Swapping side chains on a minibinder for a Sphingobacteriaceae oxidoreductase protein

The surface that the binder covers is made of two short helical stretches, a strand and the neighbouring loops. It belongs to the target, an oxidoreductase molybdopterin-binding domain-containing protein from Sphingobacteriaceae, and the 83-residue minibinder meets it with helices 2 and 3.

Target sequence: MKAKRLYLTFFILSILMIGEIRAQVLLDIDGDVAQKVALTMAELNHLPMQQYVVTGEHHDTITYDVIQLTHVLALAGVPTKDQLKGEELQKIVVVTAGDGYKVVFSLPELDPKTEGGAVLLAIGQAGKPLNKQVGPLQIIAPNDRLHSRWVREARHIDILYSTH

Starting binder: MKEKIVEELLEIVEKYKDEPDKDKLFKALIDALDKAREELDESDESDEEKQKNYKFINKAYALMYQFVKGQISYEEFEKKLRQ

All structures and shifts in binding here are computed predictions, unchecked by experiment. Each candidate makes its swaps on the template, meaning the best design so far, and is compared with it. Swaps always refer to binder residues.

Q: What does K69E do in helix 3?

A: It is expected to hurt badly. Binder Lys69 forms a salt bridge with target Glu43, and with glutamate there, no reliable bound arrangement emerges. Repulsion between the acids is the likely cause.

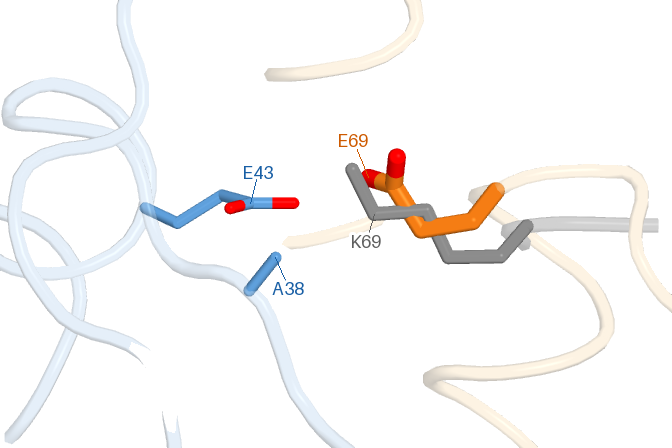
K69E near target Ala38 and Glu43, with the old side chain gray, the new one orange and target residues blue. The close-ups each come from a single predicted structure, whose polar contacts are dashed; only those that persist from model to model count as bonds in the text.

Q: How does I30D fare in helix 2?

A: This candidate is predicted to bind far more weakly. Binder Ile30 rests against target Leu47, whereas the aspartate version cannot be placed with confidence. A charge probably sits poorly against this nonpolar side chain.

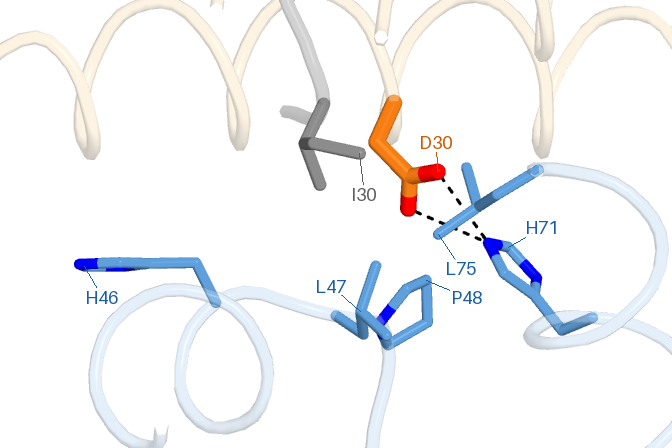
I30D with target His46, Leu47, Pro48, His71 and Leu75.

Q: What about F26A, also in helix 2?

A: Much weaker binding is predicted. The ring of binder Phe26 lies against target Glu43 and His46, and alanine leaves the complex uncertain. A methyl group presumably cannot cover the same stretch of helix.

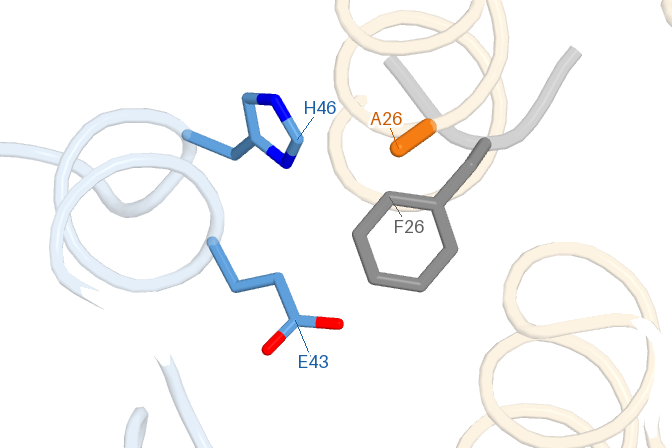
F26A beside target Glu43 and His46.

Q: What comes of D23L/Y65F?

A: Predicted binding is about the same, and the template stays. Binder Leu23 gives up the aspartate's hydrogen bond to target His46 and lies against Ala42, Glu43 and His46. Binder Phe65 loses the tyrosine's hydrogen bond to the backbone of target Ala38, keeps Val37 and adds Leu39, Glu43 and Leu75. The extra packing may offset the lost bonds.

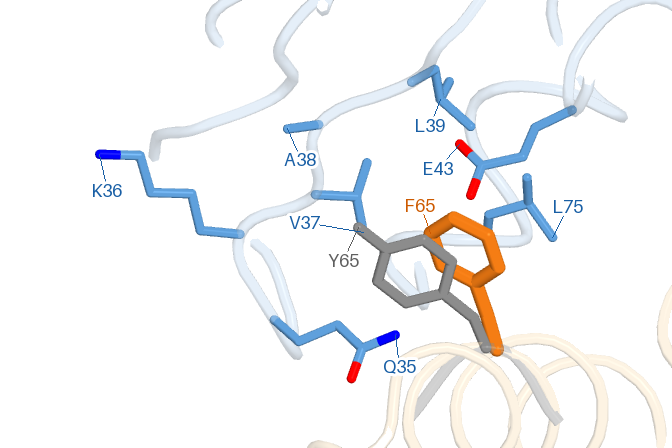
Y65F among target residues including Val37, Ala38, Leu39 and Leu75.

Q: How does I30H compare with the template?

A: It is expected to hurt greatly. Isoleucine's contact with target Leu47 gives way to a complex too uncertain to interpret. Together with the aspartate result, this suggests that the site disfavors polar side chains.

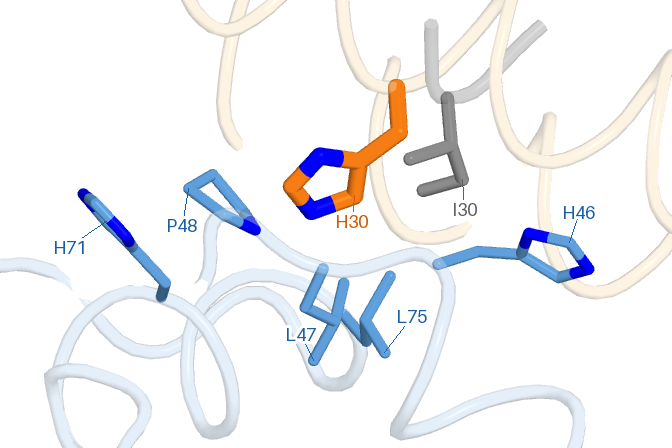
I30H with target His46, Leu47, Pro48, His71 and Leu75.

Q: What does A62V/Y65F do in helix 3?

A: The candidate is predicted to bind more tightly and becomes the template. Binder Val62 keeps alanine's backbone hydrogen bond to target Gln35 and now also presses against that residue. Binder Phe65 again trades its bond to target Ala38 for wider packing, and binder Asn58 gains a hydrogen bond to target Gln83. A closer nonpolar fit is plausible, though neither swap is tested alone.

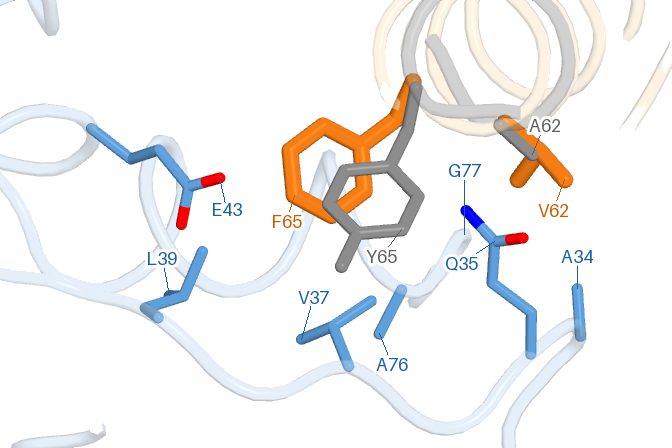
A62V/Y65F near target Gln35, Val37, Leu39 and Glu43, with the old binder laid onto the new pose.

Q: What follows from V62T?

A: Weaker binding is predicted. Binder Thr62 still touches target Gln35 but loses valine's backbone hydrogen bond to it, bonding instead to the backbone of target Ala74 and Gly77. These bonds may not repay the cost of taking a hydroxyl out of water.

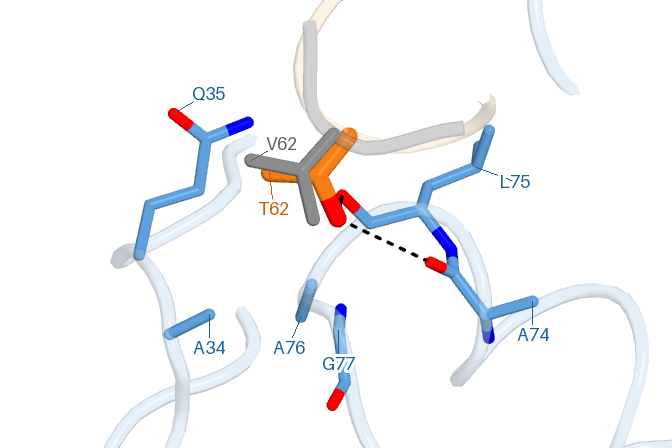
V62T near target Gln35, Ala74 and Gly77.

Q: What is the effect of R37D in helix 2?

A: It is expected to help greatly and is carried forward. Binder Arg37 only grazes target Thr80 and Lys81 in the template, while Asp37 forms a salt bridge with Lys81, probably turning repulsion into attraction. Binder Gln51 also reaches target Lys85, and binder Asn58 exchanges its hydrogen bond to target Gln83 for one to the Val78 backbone.

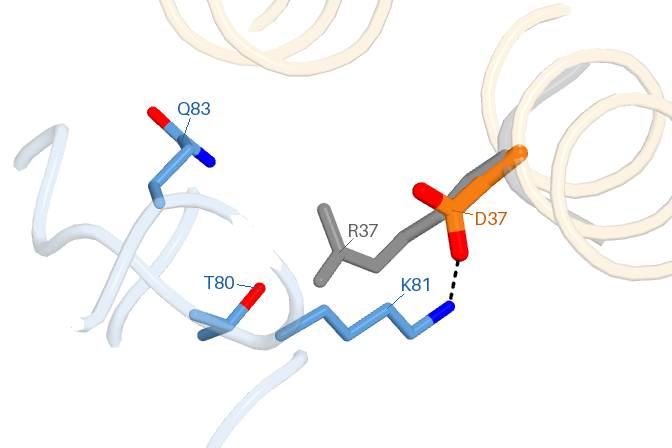
R37D with target Thr80, Lys81 and Gln83.

Q: How does D37L/K55L fare?

A: This pair is predicted to bind far more weakly. Binder Leu37 merely brushes target Lys81, and binder Leu55 loses the lysine's faint contact with target Gln83. The missing salt bridge is the likeliest explanation, although the swaps are not separated.

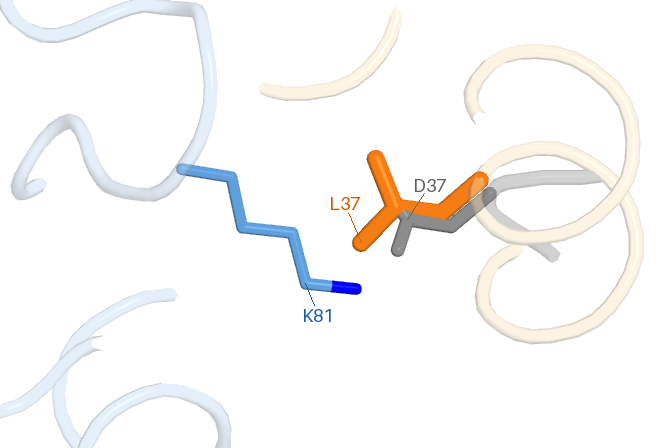
D37L beside target Lys81.

Q: What does D23S/K50S do?

A: It makes little predicted difference and is not kept. Binder Ser23 touches target His46 as the aspartate does. Binder Ser50 hydrogen-bonds to target Asp82, which the lysine scarcely reaches, yet the pair brings no evident gain.

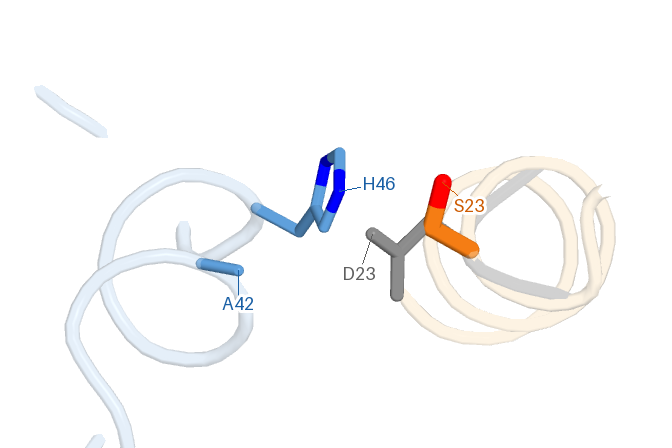
D23S near target Ala42 and His46.

Q: What happens with V62T now that the template carries Asp37?

A: It is again expected to hurt. Threonine exchanges the backbone hydrogen bond to target Gln35 for bonds to the Ala74 and Gly77 backbone, while binder Tyr54 loses contact with target Gln83. Since threonine and valine are similar in size, polarity is the more likely problem.

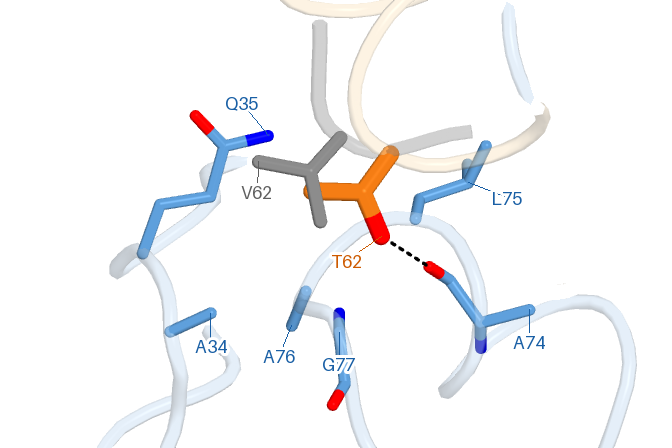
V62T among target Ala34, Gln35, Ala74 and Gly77.

Q: What comes of Y61W/V62I?

A: The candidate is predicted to bind more weakly. Binder Trp61 extends from target Ala74 to His71 and Leu75, and binder Ile62 adds target Ala34 and Gly77 to the Gln35 contact. Elsewhere, binder Asp41 loses a salt bridge with target Lys81, and binder Asn58 its bond to target Val78. The added bulk may shift the binder against that loop.

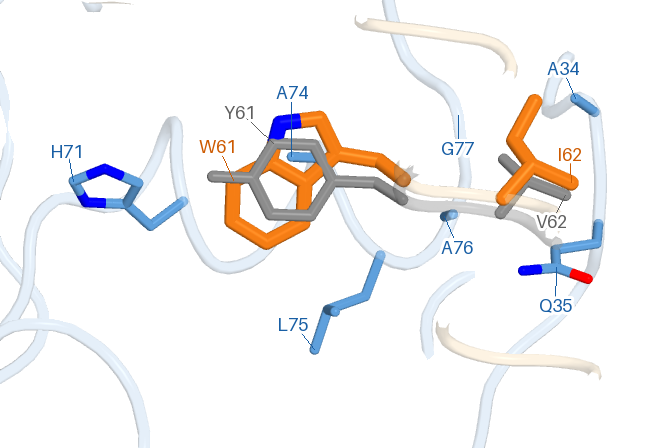
Y61W/V62I near target Gln35, His71, Ala74, Leu75 and Gly77.

Q: What about D34E/F65K?

A: These swaps are expected to hurt severely. In the template, binder Asp34 touches target Pro48, and binder Phe65 covers target Val37, Leu39, Glu43 and Leu75. The candidate has no dependable placement. Lysine in that largely nonpolar patch is the main suspect, but D34E may contribute.

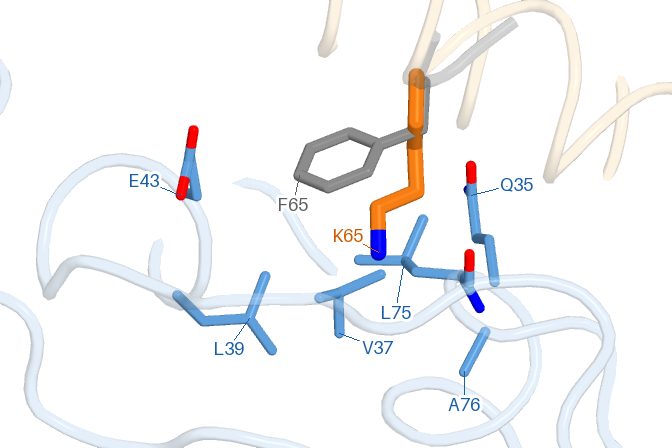
F65K near target Val37, Leu39, Glu43 and Leu75, with the candidate laid onto the earlier design's pose.

Q: What does Y61N do?

A: Predicted binding is essentially unchanged, so tyrosine stays. Binder Asn61 touches target Ala74 just as Tyr61 does, suggesting that the ring is dispensable.

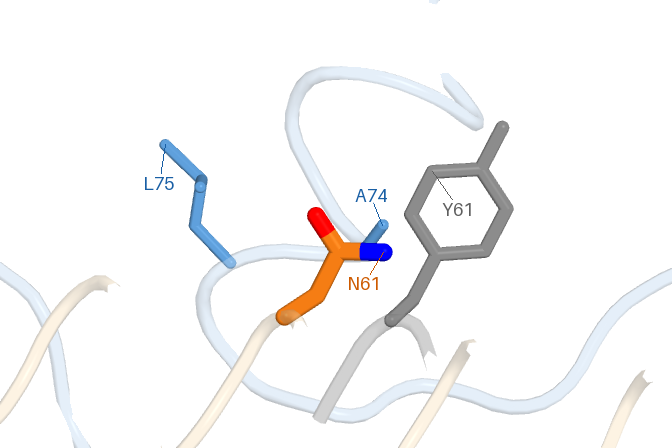
Y61N beside target Ala74 and Leu75.

Q: How does Y54K fare in helix 3?

A: It is expected to hurt. Binder Tyr54 spreads across target Lys81, Asp82 and Gln83, while the lysine retains only Gln83. A broad ring probably covers this loop better than a flexible chain whose charge matches that of Lys81.

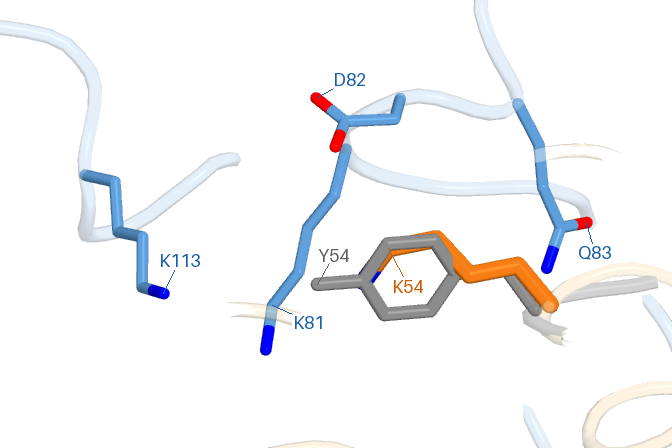
Y54K with target Lys81, Asp82, Gln83 and Lys113.

Q: What is the effect of M64F in the same helix?

A: The prediction is weaker binding. Binder Met64 hardly reaches target Leu75, whereas Phe64 settles against it. The contacts do not explain the loss.

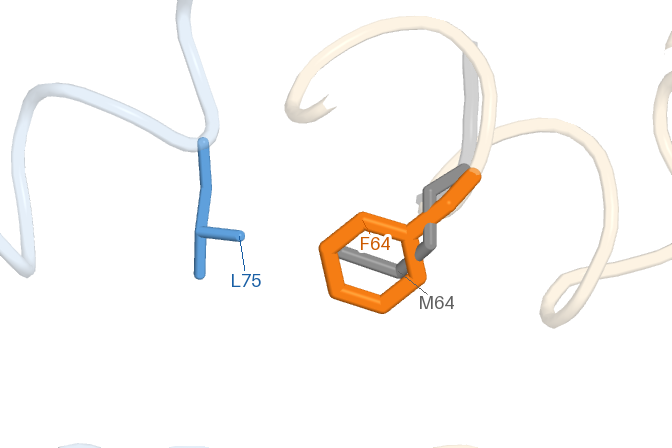
M64F beside target Leu75.

Q: What does D23L/I30F do?

A: This candidate is predicted to bind more tightly and becomes the template. Binder Leu23 adds target Ala42 and Glu43 to the His46 contact. Binder Phe30 keeps target Leu47 and also reaches Pro48, His71 and Leu75. The nonpolar ring plausibly fills this patch better than isoleucine, though neither swap can be credited alone.

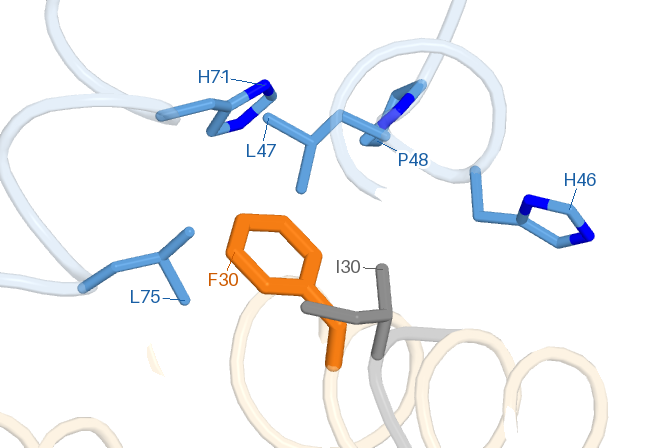
I30F with target His46, Leu47, Pro48, His71 and Leu75.

That candidate is the best overall. It carries D23L/I30F/R37D/A62V/Y65F, has a confidently modelled interface and is predicted to bind far more tightly than the starting design.

Final binder: MKEKIVEELLEIVEKYKDEPDKLKLFKALFDALDKADEELDESDESDEEKQKNYKFINKAYVLMFQFVKGQISYEEFEKKLRQ

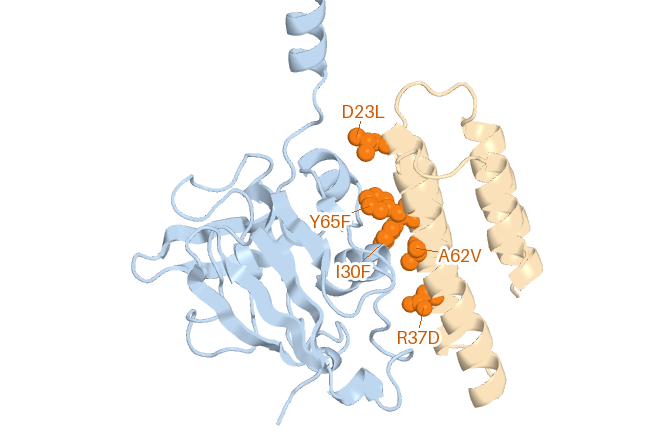
The whole final complex, with the target pale blue, the binder pale orange and side chains that differ from the start as orange spheres.

Against this target, the predictions favor a nonpolar core with complementary charges on either side. Binder positions 26, 30 and 65 suit phenylalanine, together covering target Val37, Leu39, His46, Leu47, Pro48 and Leu75. Binder position 62 favors valine against target Gln35, and position 54 favors tyrosine over lysine along the target's Asp82 and Gln83. The preferred charges are aspartate at binder position 37, facing target Lys81, and lysine at binder position 69, facing target Glu43. Binder positions 23, 50 and 61 appear more tolerant.

The predictions disfavor polar side chains at binder position 30, threonine at 62, alanine at 26, phenylalanine at 64 and like charges across either salt bridge. Paired swaps also caution against leucine at 37, lysine at 65 and enlarging 61 and 62 together. Extra packing or a new hydrogen bond does not by itself mean tighter predicted binding.